# Side-chain edits at the interface of a minibinder with calpastatin

The target was calpastatin, with this sequence: MNAGPFELSRFRSAQQHAYGTALGELHSGRKESHWIWFVFPQLRGLGQSTMSETYGLDGLGEARAYLADPVLGARLRECVEVMLAHRLLGASAVLGELDAMKFRSCLSLFALADPAEPLFTAALDAFFNGESDPKTLALLARRGGA

The starting minibinder had this sequence: SLFGELYVPLSPEEYREILRFVDNPAAVGRRSNRYSRILERARRRNPELFKRKAREFLESLRREGERLPEFLEDIIRDLIYYQ

Folding the sequences together gives this model.
């Protein structure tokens, strides 16, 4: 049950063998394999798949813990910076339509988790006209911003 | 199959790749996101028809005790339900 301490090890375990491939595909400007859920995490409740439930973050507290993790936080920032190198190509061309929506959800969550960090709002500006994902904002409001 | 039921316009090579993946997903592994992009094209063509047919397909698998590779089911579910 994810009501207790955050289990970020699930992300490190998933990334142990997949992160190098994910980063390489991002550098090439075209996602080729399936890693969106544990490389660009989203708030739990946006999807209904097993992966969406397993790698969903419970709220701002877990998102802040994710950013504070020295491996996971660094990797997330690295991946967003590589995406920004492709701003002219666009998120849908790199990730596909569905995964671009998940990327927007991810950016929206982490922009709220650390408002002093300019990276996530810069990516929202670059790829989504500065518009946050309204479903992420609505779910966070329902949960009291946790 | 889901693709035939949705009238997805596939090249012969694309169709063969999907059949190989469905028939032996372990041999293909998680190397290709091509199938999700093909499904996205089908969804874009008619979102309401896609969601209805995809739900019917997943329900028929459940009734018959059949399974797809987990990540393909995850992709299909998210194409139906992701907010």
């Amino acid at each position: 049950m994810n009501a207790g301490p955050f289990e970020l090890s699930r992300f490190r375990s998933a990334q142990q063998h997949a992160y190098g491939t994910a980063l390489g595909e991002l550098h090439s400007g075209r996602k080729e394999s399936h890693w969106i859920w544990f490389v660009f995490p989203q708030l739990r409740g946006l999807g209904q798949s097993t992966m969406s439930e397993t790698y969903g973050l419970d709220g701002l507290g877990e998102a802040r813990a994710y950013l504070a993790d020295p491996v996971l936080g660094a990797r997330l920032r690295e991946c967003v910076e590589v995406m920004l190198a492709h701003r002219l190509l666009g998120a849908s061309a790199v990730l596909g339509e569905l995964d671009a929506m998940k990327f927007r959800s991810c950016l929206s969550l982490f922009a709220l988790a650390d408002p002093a960090e300019p990276l996530f709002t810069a990516a929202l500006d670059a790829f989504f006209n500065g518009e946050s994902d309204p479903k992420t904002l609505a779910l966070l409001a329902r949960r009291g911003g946790a | 199959s889901l693709f035939g039921e949705l009238y997805v316009p596939l090249s012969p090579e694309e169709y063969r790749e999907i059949l190989r993946f469905v028939d032996n997903p372990a041999a293909v592994g998680r190397r290709s996101n091509r199938y999700s992009r093909i499904l996205e094209r089908a969804r874009r063509r008619n979102p309401e028809l896609f969601k209805r047919k995809a739900r019917e397909f997943l329900e028929s698998l459940r009734r018959e005790g059949e399974r797809l590779p987990e990540f393909l089911e995850d992709i299909i579910r998210d194409l139906i339900y992701y907010q």

All structures and effects on binding described here were computed, and however reasonable they appear, none was measured.

## Helix 4 and target residues L98, S49 and H34

The first variant, L79->Y in binder helix 4, was predicted to bind worse than the starting design, which remained the parent. Tyrosine lay against target L98, as leucine had, but binder R37 and E40 lost hydrogen bonds to the backbone of target V94 and L98, respectively. The larger ring may have nudged helix 2 away from the target.

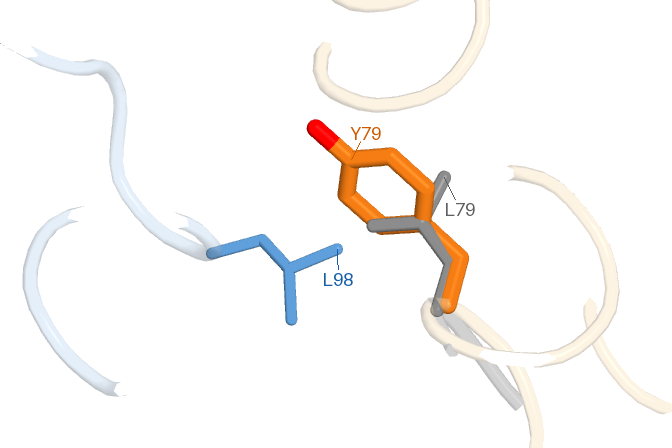
The L79->Y edit beside target L98, with the old side chain in gray, the new one in orange and target residues in blue. Here and below, any dashes link polar atoms that lie close in one sampled model; the description keeps to bonds found in a majority of the models.

The edit D74->L, in the same helix, left predicted affinity about the same and was not kept. Aspartate had touched target W37, S49 and M51 and hydrogen-bonded to the T50 backbone. Leucine retained only S49 and M51, and binder D78 lost its hydrogen bonds to target W37 and S49. Nonpolar contact may have offset these losses.

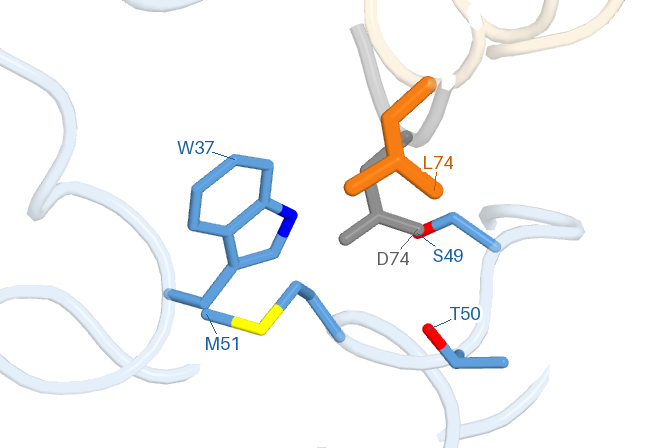
The D74->L edit with target W37, S49, T50 and M51.

With F71->P, the modelled interface improved, and this variant became the parent. Both residues rested on target H34. Binder S32 and I75 lost contacts with that histidine, while binder N33 gained a hydrogen bond to the backbone of target L95. Proline often suits the first turn of a helix, and its compact ring may have let the binder settle differently.

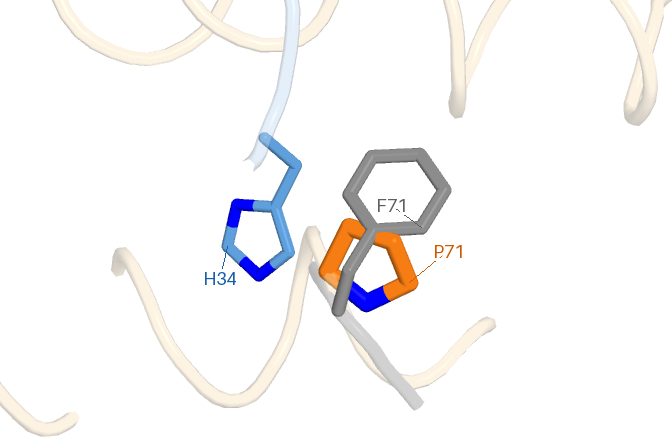
The F71->P edit with target H34.

## Helix 2 and the target segments R30–H34 and A93–L95

Predicted affinity fell sharply with S32->N, in helix 2. Serine had made a backbone-to-backbone hydrogen bond with target E32, whereas asparagine bonded to target H34 instead. Binder N33 and R37 also lost their bonds to the backbone of target L95 and A93, respectively, suggesting that a larger side chain disturbed the local alignment.

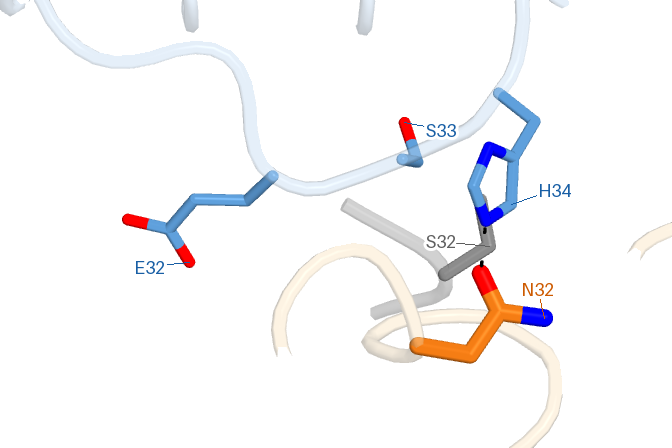
The S32->N edit with target E32, S33 and H34.

The R37->I variant, further along helix 2, was predicted to bind far worse. Despite their like charges, arginine had lain against target R30 while hydrogen-bonding to the backbone of target A93 and V94. Isoleucine, short and without a side-chain donor, made no lasting contact, and binder S32 and N33 lost their backbone pairing with target E32.

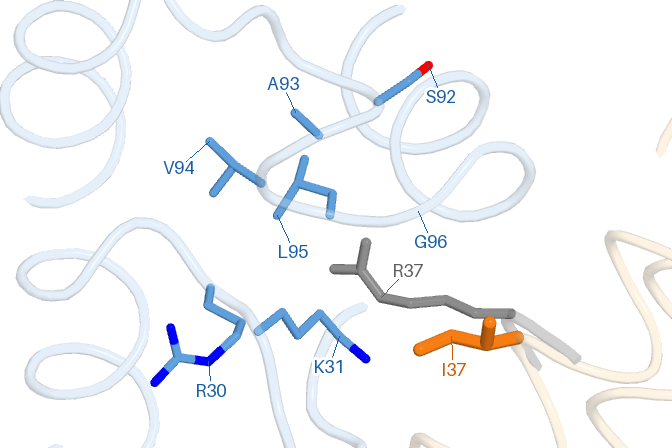
The R37->I edit with target R30, K31 and S92 through G96.

Exchanging one positive residue for another in helix 2, binder R30->K was predicted to be harmless but no help, and the parent stood. Arginine had only grazed target E25, E32 and S33, and lysine grazed the last two. Such peripheral contacts probably contributed little.

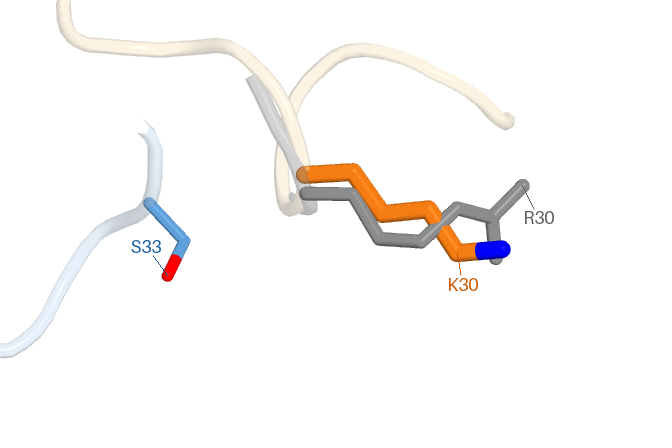
The binder's R30->K edit with target S33.

## The helices on either side of target H34

Predicted binding held roughly steady with D74->S, which was not carried forward. In this parent, the helix 4 aspartate had touched target W37 and S49. Serine touched W37 and M51 and hydrogen-bonded to the M51 backbone. Since leucine had also been tolerated, the negative charge appeared dispensable.

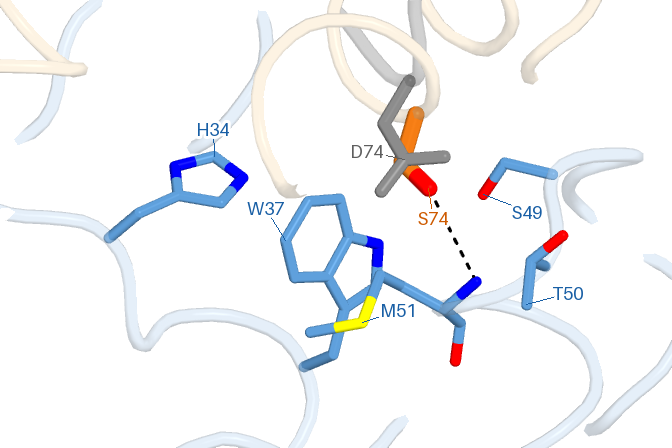
The D74->S edit with target H34, W37, S49, T50 and M51.

Under S32->D, the modelled interface deteriorated severely. Serine's backbone bond to target E32 gave way to a faint contact with target H34, and binder N33 and R37 again lost their bonds to target L95 and A93. Repulsion from target E32 was possible, but the similar result with neutral asparagine pointed more toward size or shape.

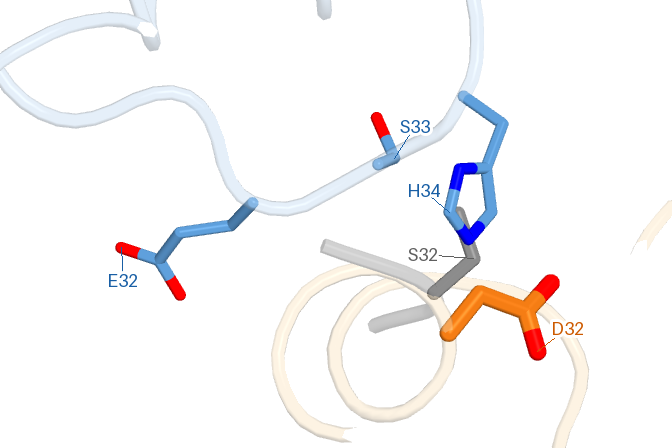
The S32->D edit with target E32, S33 and H34.

The helix 2 edit R34->L made little difference to predicted affinity and was set aside. Arginine had only brushed target E32, and leucine had no persistent partner. Binder G29 and S32 gained hydrogen bonds to the backbone of target H34, with no evident net benefit.

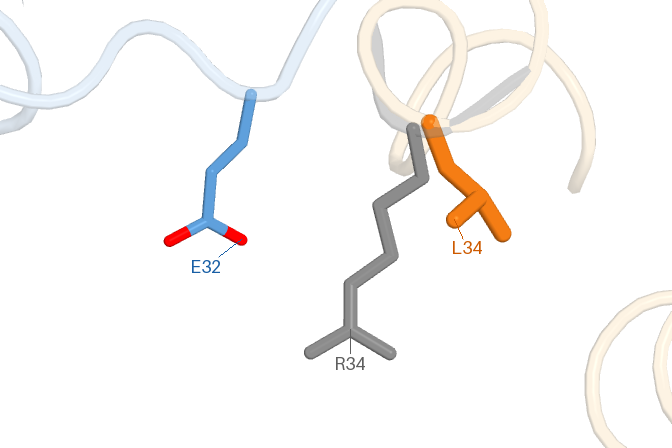
The R34->L edit with target E32.

At the same position, R34->G was predicted to diminish binding, and it was dropped. Like leucine, glycine gave up the marginal contact with target E32, but here the bond from binder N33 to target L95 also disappeared. Arginine and leucine both favor helices, so flexible glycine may have loosened helix 2.

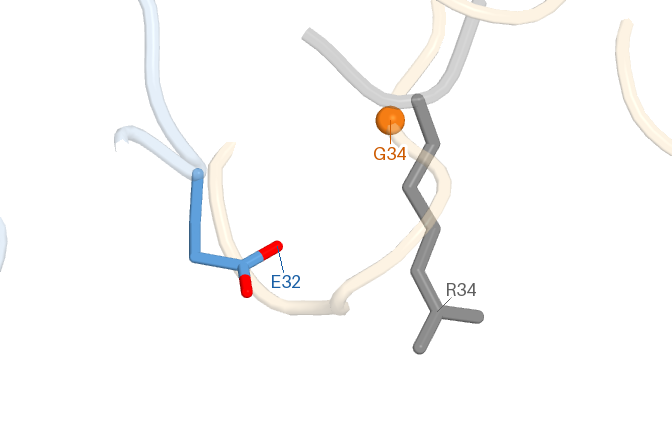
The R34->G edit with target E32.

## Packing on target L98 and hydrogen bonds to the target backbone

The helix 4 variant L79->I showed a large fall in predicted affinity. Leucine had sat firmly against target L98, which isoleucine scarcely reached. Binder R37 and Q83 lost hydrogen bonds to the backbone of target V94 and L46, respectively. Taken with the tyrosine result, this suggested that leucine's shape mattered, beyond hydrophobicity alone.

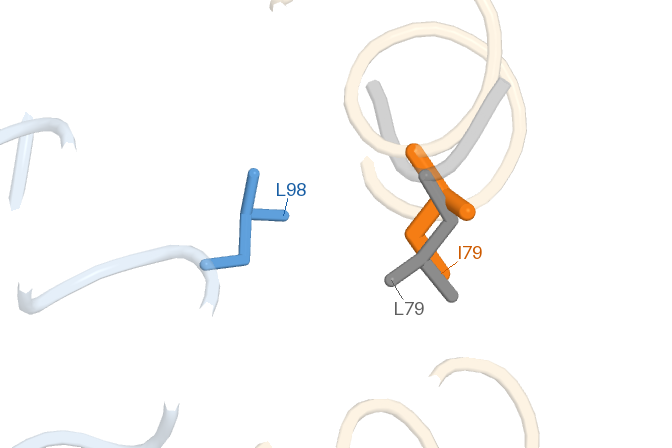
The L79->I edit with target L98.

Reversing a charge with R37->E was predicted to be very harmful. Glutamate formed a salt bridge with target R30, but could not donate arginine's hydrogen bonds to the backbone of target A93 and V94. The bond from binder N33 to target L95 went too. Those backbone contacts were apparently worth more than the new charge pair.

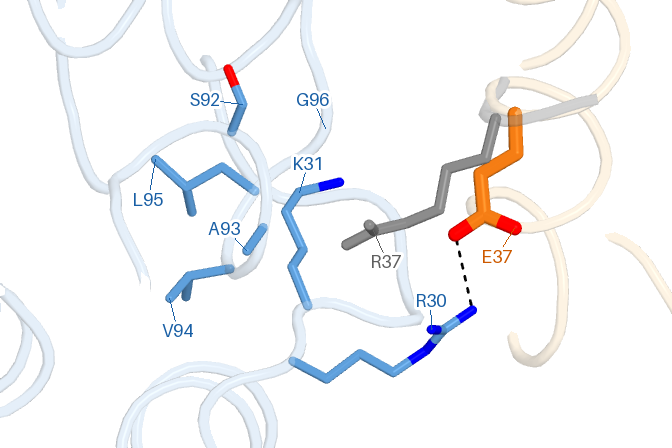
The R37->E edit with target R30, K31 and S92 through G96.

The S32->K variant was predicted to bind much worse. Although lysine complemented target E32 in charge, it hardly touched that residue, and both serine's backbone bond and the link from binder N33 to target L95 were lost. Neutral, negative and positive replacements had now fared alike, consistent with a need for a small side chain.

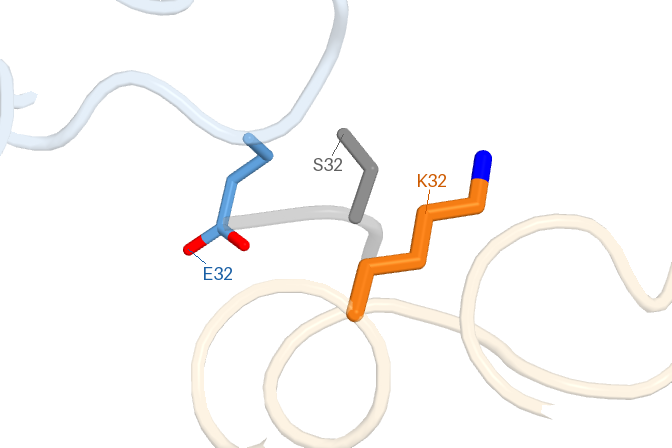
The S32->K edit with target E32, shown with the old binder superimposed on the new pose.

## The early turns of the binder helices and the surroundings of target H34

With P71->L, the modelled interface deteriorated greatly. Leucine kept proline's contact with target H34 and extended to W37, but binder N33 lost its bond to target L95. The added hydrophobic contact may have come at the expense of the position or rigidity of helix 4.

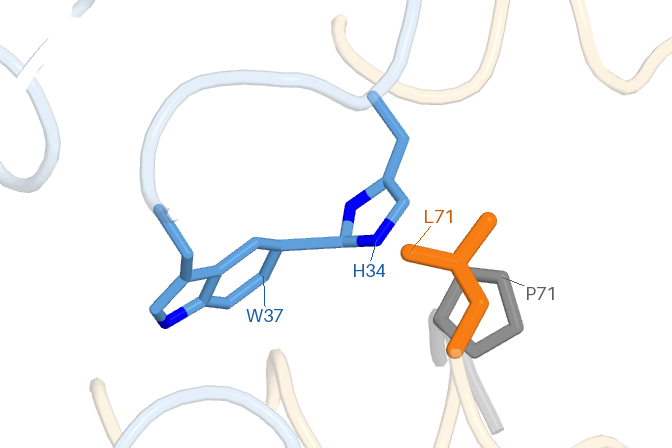
The P71->L edit with target H34 and W37.

The edit A26->E, early in helix 2, was predicted to boost binding, and the variant became the parent. Neither residue made sustained contact with the target, and the only gain was binder D74 touching target M51, so the contacts offered little explanation. Glutamate may have stabilized the helix's amino-terminal end or balanced nearby binder arginines.

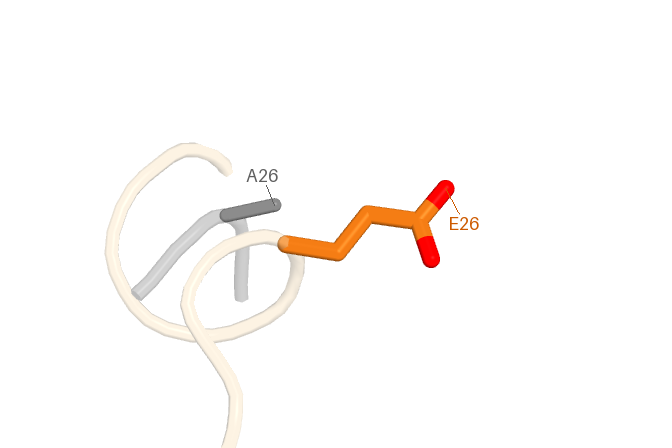
The A26->E edit, with no target residue near enough to be drawn.

Restoring phenylalanine through P71->F lowered predicted affinity, so proline stayed. Both side chains leaned on target H34, and no other contact changed. The contacts did not account for the difference, but the result agreed with the earlier comparisons and with a possible conformational benefit of proline.

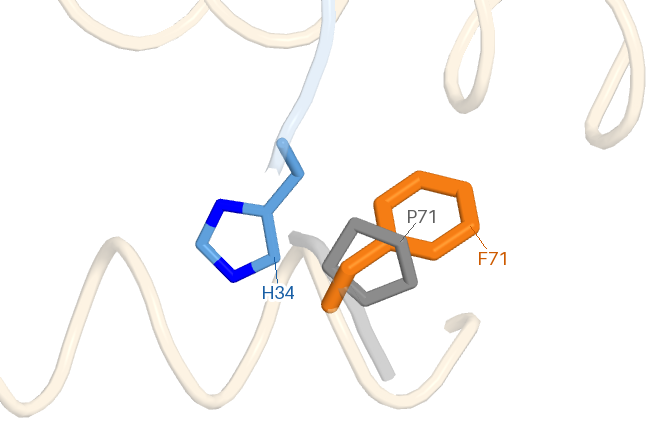
The P71->F edit with target H34.

In helix 2, G29->P was predicted to be harmful and was discarded. Glycine had lightly touched target S33, and proline added only a glancing contact with H34. The cause may have lain within the binder, because proline lacks the backbone NH needed for helical hydrogen bonding beyond the first turn.

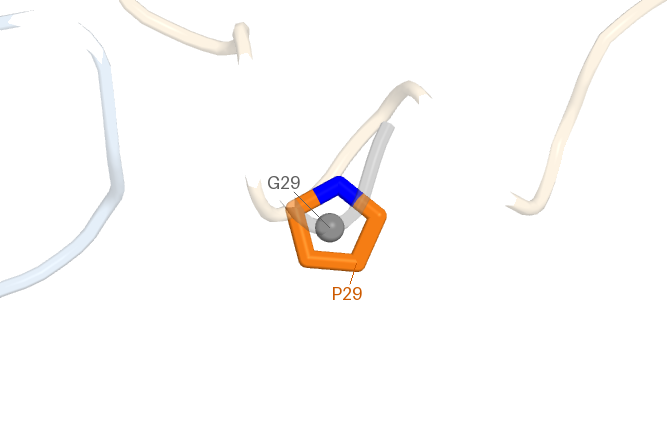
The G29->P edit, with no target residue near enough to be drawn.

The modelled interface also deteriorated with E70->M, near the start of helix 4, and the parent was retained. Glutamate had only skimmed target T50 and M51. Methionine settled against both, and binder D74 gained a hydrogen bond to the M51 backbone. These gains left the outcome unexplained, although glutamate may have been better suited to the start of a helix.

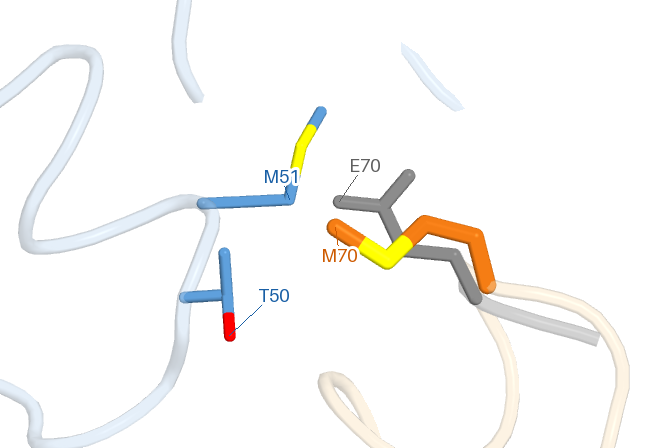
The E70->M edit with target T50 and M51.

Predicted affinity dropped steeply with R37->S, which was not kept. Serine made no stable contact, forfeiting arginine's packing on target R30 and its bonds to the backbone of target A93 and V94. Binder N33 again lost its bond to target L95. As with isoleucine and glutamate, the side chain probably lacked arginine's combination of reach and hydrogen-bond donors.

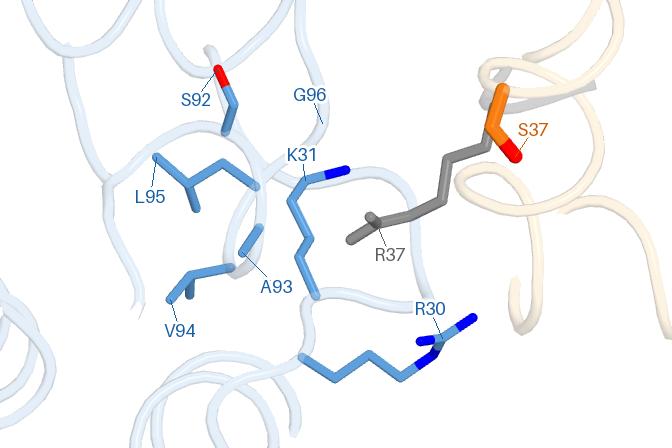
The R37->S edit with target R30, K31 and S92 through G96.

## The interface as a whole

The best design carried F71->P and A26->E. It was predicted to bind far better than the starting design, and its interface was modelled with confidence.

Its sequence was: SLFGELYVPLSPEEYREILRFVDNPEAVGRRSNRYSRILERARRRNPELFKRKAREFLESLRREGERLPEPLEDIIRDLIYYQ

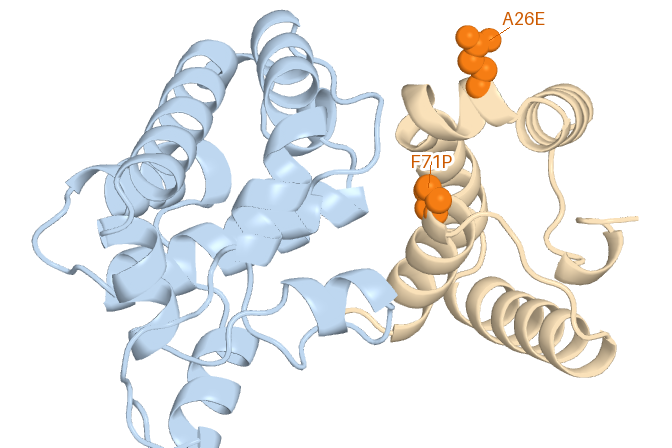
The final complex, with the target in pale blue, the binder in pale orange and the side chains that differ from the start as orange spheres.

The predictions favored a binder that offered hydrogen bonds to the target's backbone. In helix 2, this meant a small serine at 32 beside target E32 and H34, and arginine at 37 reaching target A93 and V94. Binder N33 bonded to target K31, E32 and L95, and every variant that lost the L95 bond was predicted to bind worse. In helix 4, the preferred residues were proline at 71 against target H34 and leucine at 79 against target L98. Away from the target, glutamate was favored over alanine at binder position 26.

Other contacts were never edited, so their individual importance remained untested. Binder R44 and D78 formed salt bridges with target E97 and K102, respectively, and binder E40 bonded to the backbone of target E97 and L98. Binder Y82 lay among target W37, L46, L98, M101 and K102 while hydrogen-bonding to Q42 and S105, and binder Q83 paired with the backbone of target L46.

Binder positions 30, 34 and 74 tolerated some substitution, but the predictions disfavored glycine at 34, proline at 29 and methionine at 70. They also argued against enlarging residue 32, reshaping residue 79, placing a larger hydrophobic residue at 71, or trading the backbone hydrogen bonds of binder R37 for a salt bridge.